# Antibody Fv mutations against Brachyspira Cas2

The target was the CRISPR-associated endoribonuclease Cas2 from Brachyspira.

Target sequence: MPFRLEDKYLILLIFFDLPTKTKYEKRIATKFRNHLLKDGFFMIQFSVYARISKNYALLEKHINRINKYLPNNGSVKTLIINKEQYNSMKELINTEEYNFEKCYRNSNQILYL

Starting Fv, with heavy (HC) and light (LC) chains each numbered sequentially: VH: EVQLQESGAELMKPGASVKISCKATGYTGIFAMYEWIKQRPGHSLEWIGEIDLYDGETYYNEKVKGKVTFTADASSNTAYMQLSSLTSEDSAVYYCARRDDIDEYWGQGTTLTVSS VL: DIELTQSPATLSVTPGDSVSLSCRASQSVDNNLHWYQQKSHESPRLLIKYANTLESGIPSRFSGSGSGTDFTLSINSVETEDFGVYFCQQTKSETDTFGGGTKLDIK

Predicted starting complex, target first:
Amino acid sequence: MPFRLEDKYLILLIFFDLPTKTKYEKRIATKFRNHLLKDGFFMIQFSVYARISKNYALLEKHINRINKYLPNNGSVKTLIINKEQYNSMKELINTEEYNFEKCYRNSNQILYL
Amino acid sequence: EVQLQESGAELMKPGASVKISCKATGYTGIFAMYEWIKQRPGHSLEWIGEIDLYDGETYYNEKVKGKVTFTADASSNTAYMQLSSLTSEDSAVYYCARRDDIDEYWGQGTTLTVSS
Amino acid sequence: DIELTQSPATLSVTPGDSVSLSCRASQSVDNNLHWYQQKSHESPRLLIKYANTLESGIPSRFSGSGSGTDFTLSINSVETEDFGVYFCQQTKSETDTFGGGTKLDIK
Repeated sequence: MPFRLEDKYLILLIFFDLPTKTKYEKRIATKFRNHLLKDGFFMIQFSVYARISKNYALLEKHINRINKYLPNNGSVKTLIINKEQYNSMKELINTEEYNFEKCYRNSNQILYL
Repeated sequence: EVQLQESGAELMKPGASVKISCKATGYTGIFAMYEWIKQRPGHSLEWIGEIDLYDGETYYNEKVKGKVTFTADASSNTAYMQLSSLTSEDSAVYYCARRDDIDEYWGQGTTLTVSS
Repeated sequence: DIELTQSPATLSVTPGDSVSLSCRASQSVDNNLHWYQQKSHESPRLLIKYANTLESGIPSRFSGSGSGTDFTLSINSVETEDFGVYFCQQTKSETDTFGGGTKLDIK
């Protein structure tokens, strides 16, 4: 069932709101984003990142890795969705300057969900 | 409770090098800056610089470039400061401090005496 | 480097007096100014962070005020345990700097 195997793809969404008033807070926020990128997340919009995974077991490993580099202050939330839910996302406004997903699809990784 | 333990007092000859350690216990966060501060007798505090335990990134006071090197061992929660080409101007108490984004902790100080 | 000038250099008081210590920066540090107390043979202790935020465990008789270039540490009703040296620190720039200190002595 090759078609059903492709339907197993999941997306781990990360939402965060980190303080950035002090120079140390800005450094921590930048380092957190860099760790997400190194762990294979891509930016959907500012403070919202996504990671594609084949199954729940891999998602749990990514969540456990995120827990190891969480900031001490702020908010970090996760949500697991399937391909259909991700593709149902509506862009009510998206000017050229804020089209981060287009950059990902064209230059880094192609999403076939 | 977080505690910082620095290495003991050092008596050194001019031109030598020394490595001062700062070990943290009781700390559970991974985002922390280890800072180093110098205080000569009768003088104010002088910021030497800092190292991020998490990624090893260092920030040095411009005045100490070439004199000071920071390293850290994340597995032992220990930061190190190496001072090279020692002179009498390096005689001071050296404090380490560990800062997360909420709290700040200080070591007891390491006295360095450079005497010819 | 941003220079911090503390005044007075020494302040002699009797327990129960109220005092104000000044710190002036050579350029604006916004609210990135912190106050420390250092007693003889001890490490500095953080009292006030970000101009006016009292550090946990510090008595409420300590308070901070100011912004930009002019900052004040106030101690209402000095106690015997408050004698020592007080330093201000700025963290606005990449290079932190400390003031020269104000020594609070018993009269």

Binding was never measured; all structures and outcomes here are computational predictions.

## 1. HC E50K/D101Y

HC E50K/D101Y scored far below the starting sequence. In CDR-H2, Glu50 had hydrogen-bonded to Cas2 Tyr24 and formed a salt bridge with Arg27, while Asp101 in CDR-H3 had no consistent partner. The candidate could not be placed reliably. Lysine probably repelled Cas2 Arg27, although the new tyrosine may also have contributed.

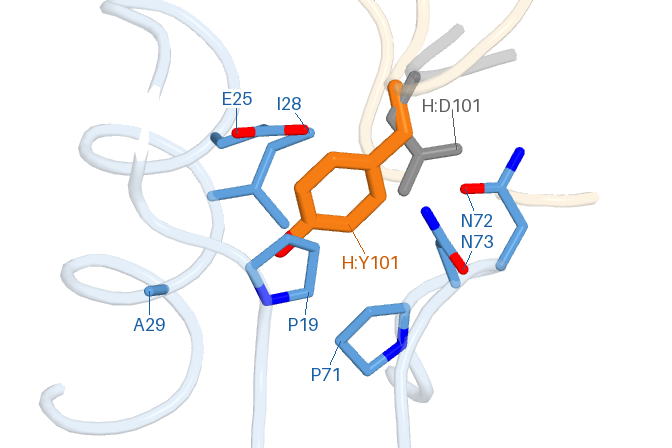
HC D101Y near Cas2 Ile28, Pro71 and Asn72, with the old side chain gray, the new one orange and target residues blue. Dashes in these pictures mark polar contacts in a single prediction; a bond that most other predictions lack is treated as absent in the text.

## 2. HC D52E and LC T91N

HC D52E with LC T91N was predicted to bind more weakly than the parent sequence. HC Asp52 had lain against Cas2 Lys31 in a salt bridge, and Thr91 in CDR-L3 had grazed Cas2 Lys23. No dependable pose emerged. Glutamate preserved the charge, so its extra length or the LC mutation may have been responsible.

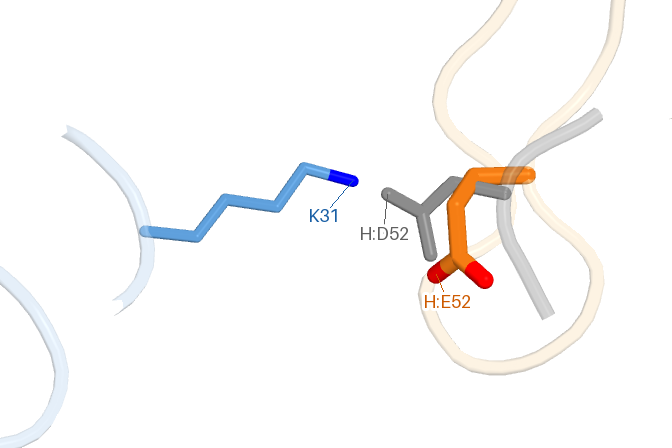
HC D52E beside Cas2 Lys31.

## 3. HC D101L

HC D101L scored below the parent sequence. The aspartate had no regular contact to lose, and the leucine candidate's placement was uncertain, so contacts did not explain the drop.

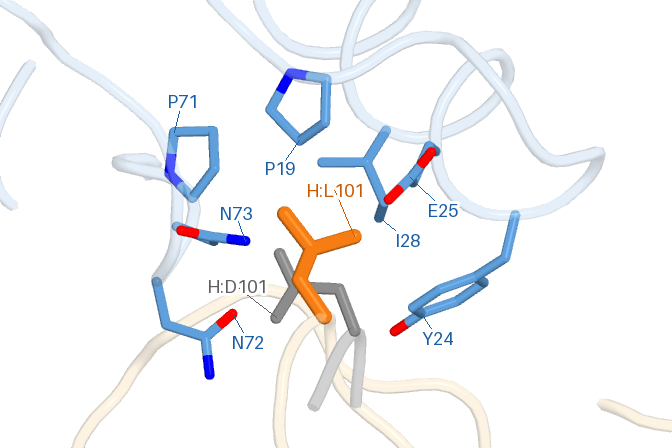
HC D101L near Cas2 Glu25, Ile28 and Asn72.

## 4. HC D101S

HC D101S scored level with the parent sequence and was not retained. Serine gained a hydrogen bond to Cas2 Asn72, suggesting that this target loop was within reach of CDR-H3, but the bond brought no net benefit.

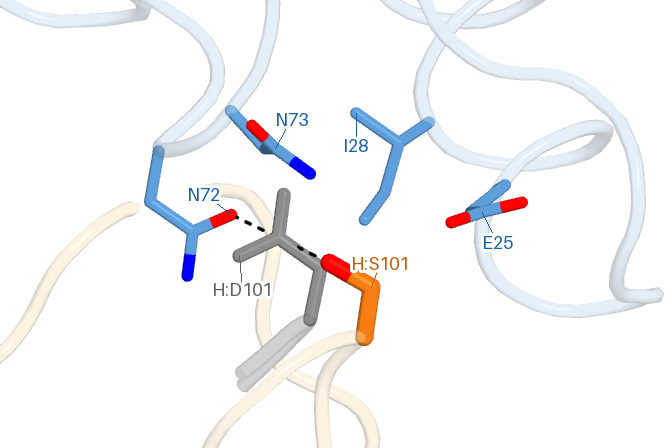
HC D101S near Cas2 Asn72 and Asn73.

## 5. HC F31T/Y54W

Weaker binding was predicted for HC F31T/Y54W. Phe31 in CDR-H1 had nestled among Cas2 Ile28, Lys31, Tyr69, Leu70 and Pro71, while HC Tyr54 rested on Cas2 His35. The candidate had no convincing pose. Threonine was plausibly too small to cover the largely nonpolar patch, though the bulkier tryptophan was not tested separately.

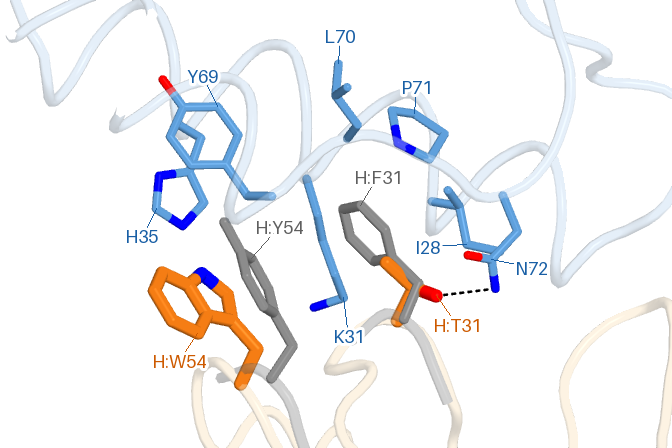
HC F31T/Y54W with Cas2 Ile28, His35, Tyr69 and Pro71.

## 6. HC D100N and LC D96R

Combining HC D100N with LC D96R gave a candidate that scored below the parent sequence. HC Asp100 had only brushed Cas2 Asn72, whereas LC Asp96 had formed a salt bridge with Cas2 Lys23. The new binding mode was unresolved, but a positive charge facing that lysine seemed the likelier cause.

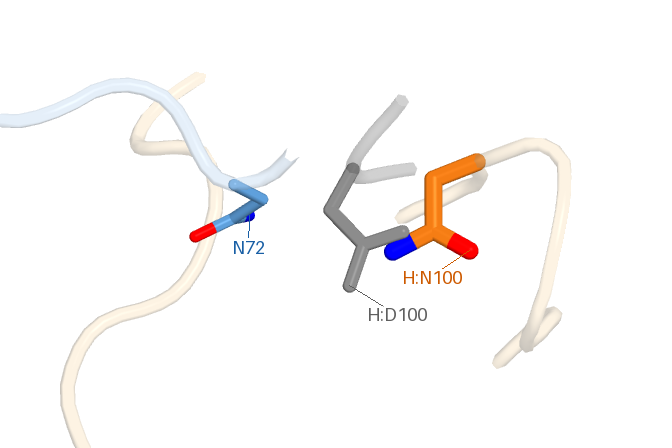
HC D100N near Cas2 Asn72, superimposed on the parent pose.

## 7. HC Y54H

HC Y54H left predicted binding about the same, and the parent sequence was kept. The smaller histidine lost the tyrosine's packing against Cas2 His35 and found no lasting replacement, which suggested that this contact contributed little.

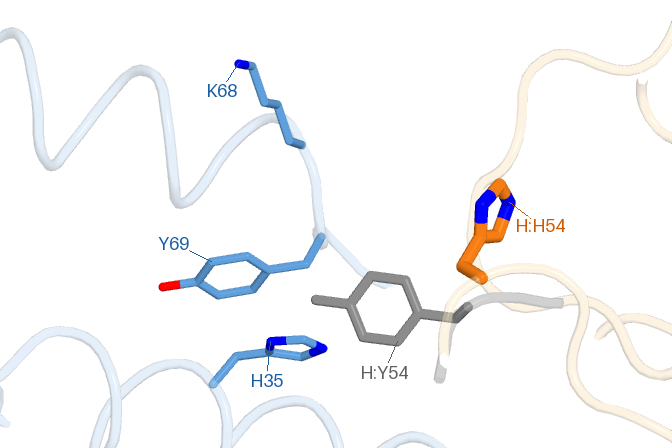
HC Y54H near Cas2 His35, Lys68 and Tyr69.

## 8. HC F31Y/D101E

HC F31Y/D101E was predicted to bind more tightly and became the parent sequence. HC Tyr31 preserved the phenylalanine's packing, extended it to Cas2 His35 and hydrogen-bonded to the backbone of Cas2 Tyr69. HC Glu101, a methylene longer than the unengaged aspartate, lay against Cas2 Ile28, Pro71 and Asn72 and hydrogen-bonded to the Asn72 backbone.

Both mutations kept the original chemistry while adding a hydroxyl or extra reach, apparently enough to engage the target's main chain. Their individual contributions were not separated.

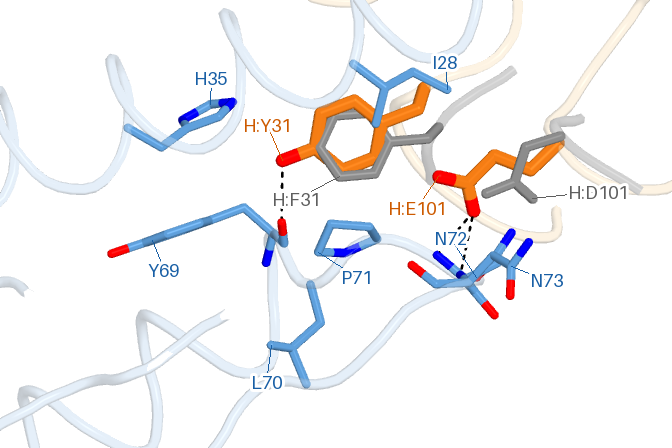
HC F31Y/D101E with Cas2 Ile28, His35, Tyr69, Pro71 and Asn72.

## 9. HC Y31R/E101D

HC Y31R/E101D scored far below the new parent sequence. It replaced both residues that had packed around Cas2 Ile28 and Pro71 and bonded to the nearby backbone, and no trustworthy pose remained. Flexible, charged arginine was probably a poor substitute for a ring beside Cas2 Lys31, and aspartate had already failed to make steady contact from HC position 101.

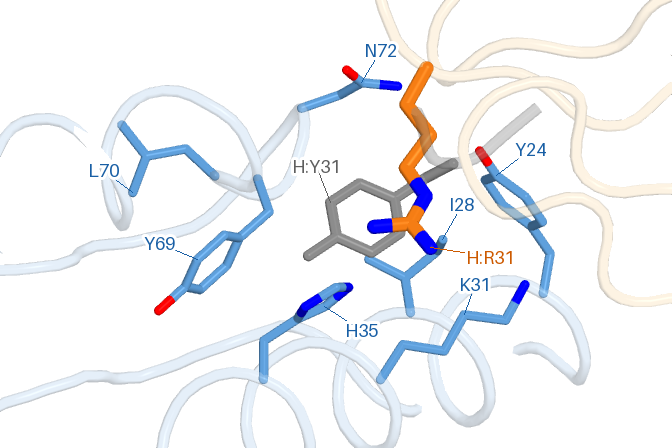
HC Y31R among Cas2 Ile28, Lys31, His35 and Tyr69.

## 10. HC Y59F and LC Y50F

The candidate carrying HC Y59F and LC Y50F scored below the parent sequence. Both rings kept their packing, HC Phe59 on Cas2 Arg27 and Phe50 of CDR-L2 on Cas2 Thr22. However, the hydrogen bond from HC Tyr59 to Arg27 disappeared, as did contact between HC Ile30 and Cas2 His35. The HC Tyr59 hydroxyl therefore appeared useful, although its removal was not tested alone.

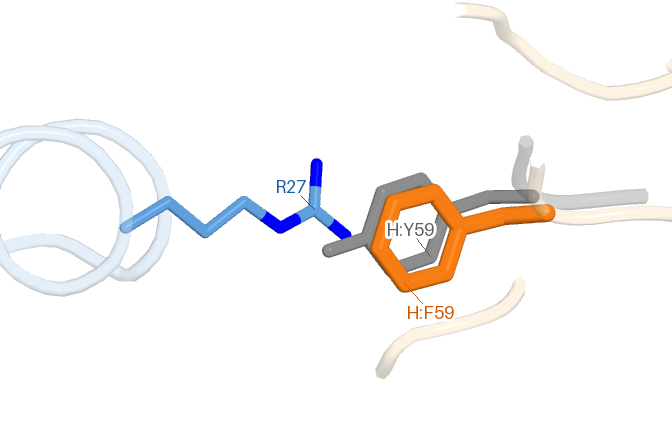
HC Y59F beside Cas2 Arg27.

## 11. HC D100S and LC E94D

HC D100S with LC E94D scored above the parent sequence, and both mutations were carried forward. Neither residue at HC position 100 consistently touched the target. In CDR-L3, Asp94 retained the glutamate's salt bridge with Cas2 Arg27, and LC Thr91 gained a backbone hydrogen bond to Cas2 Lys23. The shorter acid may have let the loop settle closer, but an indirect effect of the serine was also possible.

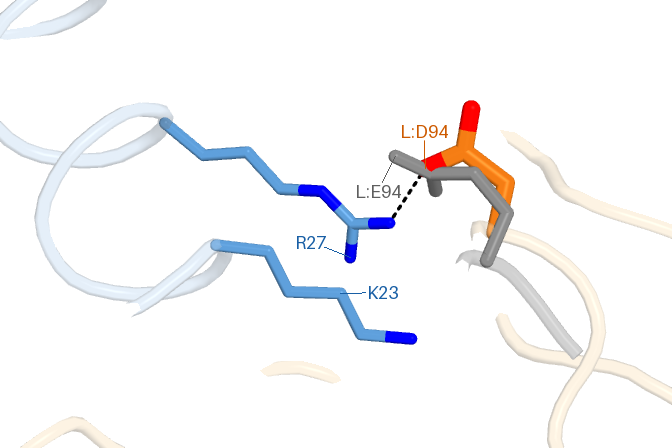
LC E94D with Cas2 Lys23 and Arg27.

## 12. LC Y50V/D94R

LC Y50V/D94R was predicted to bind far more weakly. LC Val50 scarcely reached Cas2 Thr22, where tyrosine had packed, and LC Arg94 put a positive charge beside Cas2 Arg27 in place of a salt bridge. HC Tyr59 lost its hold on that arginine, and LC Thr91 lost its bond to Cas2 Lys23. New packing of HC Glu101 on Cas2 Glu25 and HC Ile102 on Cas2 Asn73 did not compensate. Repulsion probably unsettled this side of the interface.

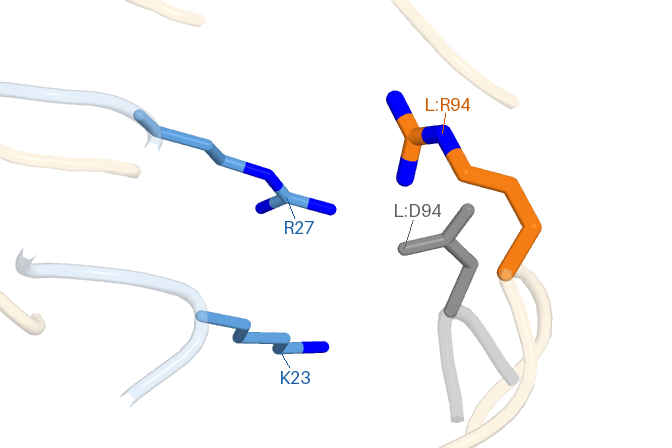
LC D94R with Cas2 Lys23 and Arg27.

## 13. HC Y31S/R99Q

With HC Y31S/R99Q, the Fv scored far below the parent sequence. HC Tyr31 had covered the patch around Cas2 Ile28 and Tyr69, while Arg99 in CDR-H3 had packed against and hydrogen-bonded to Cas2 Tyr24. The candidate's orientation was uncertain. Both replacements were shorter and presumably left target surface uncovered.

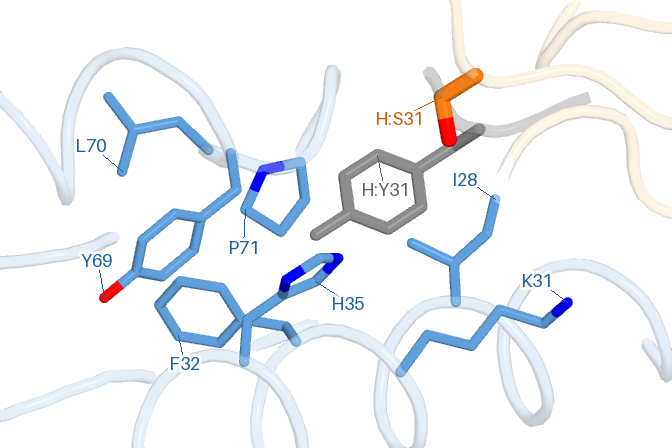
HC Y31S near Cas2 Ile28, Lys31 and Tyr69, superimposed on the parent pose.

## 14. HC I102E

Tighter binding was predicted for HC I102E, which became the parent sequence. Isoleucine at this CDR-H3 position had simply leaned on Cas2 Asn72. Glutamate kept that contact and added a hydrogen bond, while neighboring HC Glu101 picked up packing on Cas2 Pro71. The gain belonged to this mutation alone, probably because a hydrogen-bond acceptor suited the polar asparagine better than a hydrocarbon did.

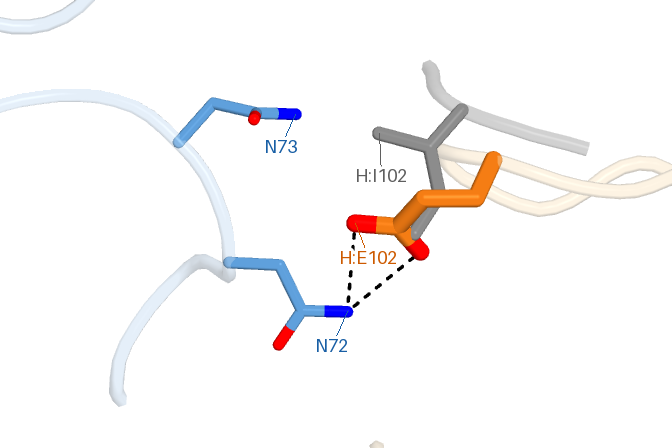
HC I102E beside Cas2 Asn72 and Asn73.

## 15. LC S93Q/D94M

LC S93Q/D94M scored far below the parent sequence. LC Ser93 had made a backbone hydrogen bond to Cas2 Lys23, and LC Asp94 had paired with Cas2 Arg27. The complex could not be modelled with confidence. Losing the acid was a likely cause, consistent with candidate 12, although glutamine may also have disturbed the loop.

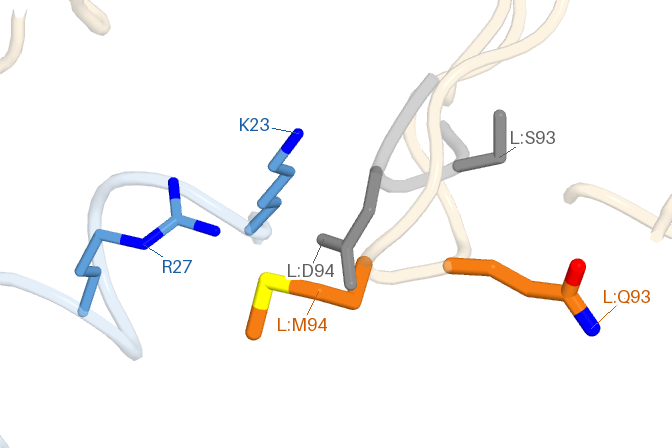
LC S93Q/D94M with Cas2 Lys23 and Arg27.

## 16. HC D55W and LC T91N

HC D55W together with LC T91N was predicted to bind much more weakly. HC Asp55 had formed a salt bridge with Cas2 Lys31, and LC Thr91 had rested against Cas2 Tyr24. No clear pose was found. Exchanging an acid for a bulky ring plausibly hurt, but LC T91N also appeared in candidate 2 and could have contributed both times.

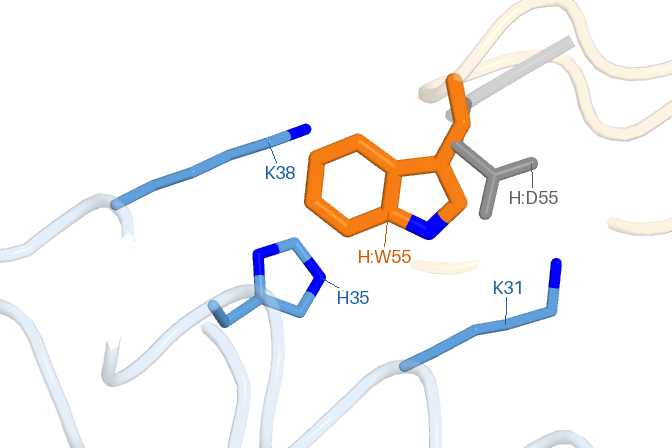
HC D55W near Cas2 Lys31, His35 and Lys38, superimposed on the parent pose.

## 17. HC M33Y and LC N32E

HC M33Y with LC N32E scored on a par with the parent sequence and was not adopted. HC Met33 had touched only Cas2 Tyr24; tyrosine also reached Arg27 and Lys31, hydrogen-bonding to the latter. In CDR-L1, Glu32 firmed up a marginal contact with Cas2 Thr22 and bonded to the Lys23 backbone. HC Glu50 also gained contacts with Cas2 Lys23 and Tyr24. Why these additions brought no benefit was unclear.

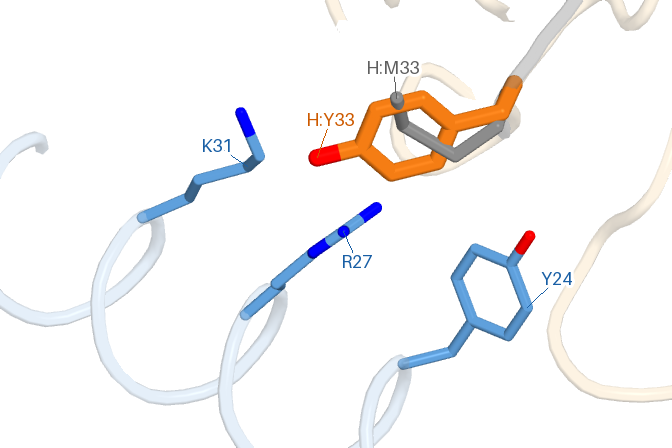
HC M33Y with Cas2 Tyr24, Arg27 and Lys31.

## Final design and what the predictions favored

Candidate 14 was the best overall, carrying HC F31Y/D100S/D101E/I102E and LC E94D. It scored far above the starting Fv, with moderate confidence in its predicted interface.

Final sequence: VH: EVQLQESGAELMKPGASVKISCKATGYTGIYAMYEWIKQRPGHSLEWIGEIDLYDGETYYNEKVKGKVTFTADASSNTAYMQLSSLTSEDSAVYYCARRSEEDEYWGQGTTLTVSS VL: DIELTQSPATLSVTPGDSVSLSCRASQSVDNNLHWYQQKSHESPRLLIKYANTLESGIPSRFSGSGSGTDFTLSINSVETEDFGVYFCQQTKSDTDTFGGGTKLDIK

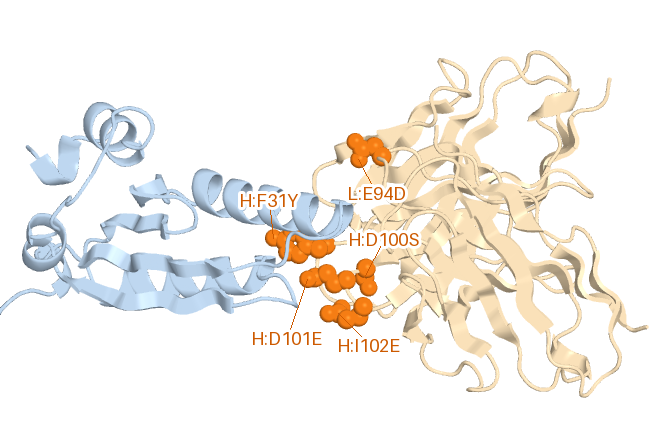
The final complex, with Cas2 pale blue, the Fv pale orange and side chains that differ from the start as orange spheres.

The predictions favored acids facing the target's basic helical residues: LC Asp96 for Lys23, HC Glu50 and LC Asp94 for Arg27, and HC Asp52, Asp55 and Glu57 for Lys31. They also favored an aromatic ring at HC 31, with tyrosine covering Cas2 Ile28, Tyr69 and Pro71, and glutamates at HC 101 and 102 to hydrogen-bond with the Cas2 Asn72 loop. Support came from HC Tyr59 on Cas2 Arg27, HC Arg99 on Cas2 Tyr24 and LC Tyr50 on Cas2 Thr22, while HC 54 tolerated histidine.

The changes to avoid, inferred mostly from paired mutations, were reversing or removing the salt-bridging charges, losing the ring at HC 31 or the hydroxyl at HC 59, and placing leucine at HC 101. Extra contacts alone did not ensure tighter predicted binding.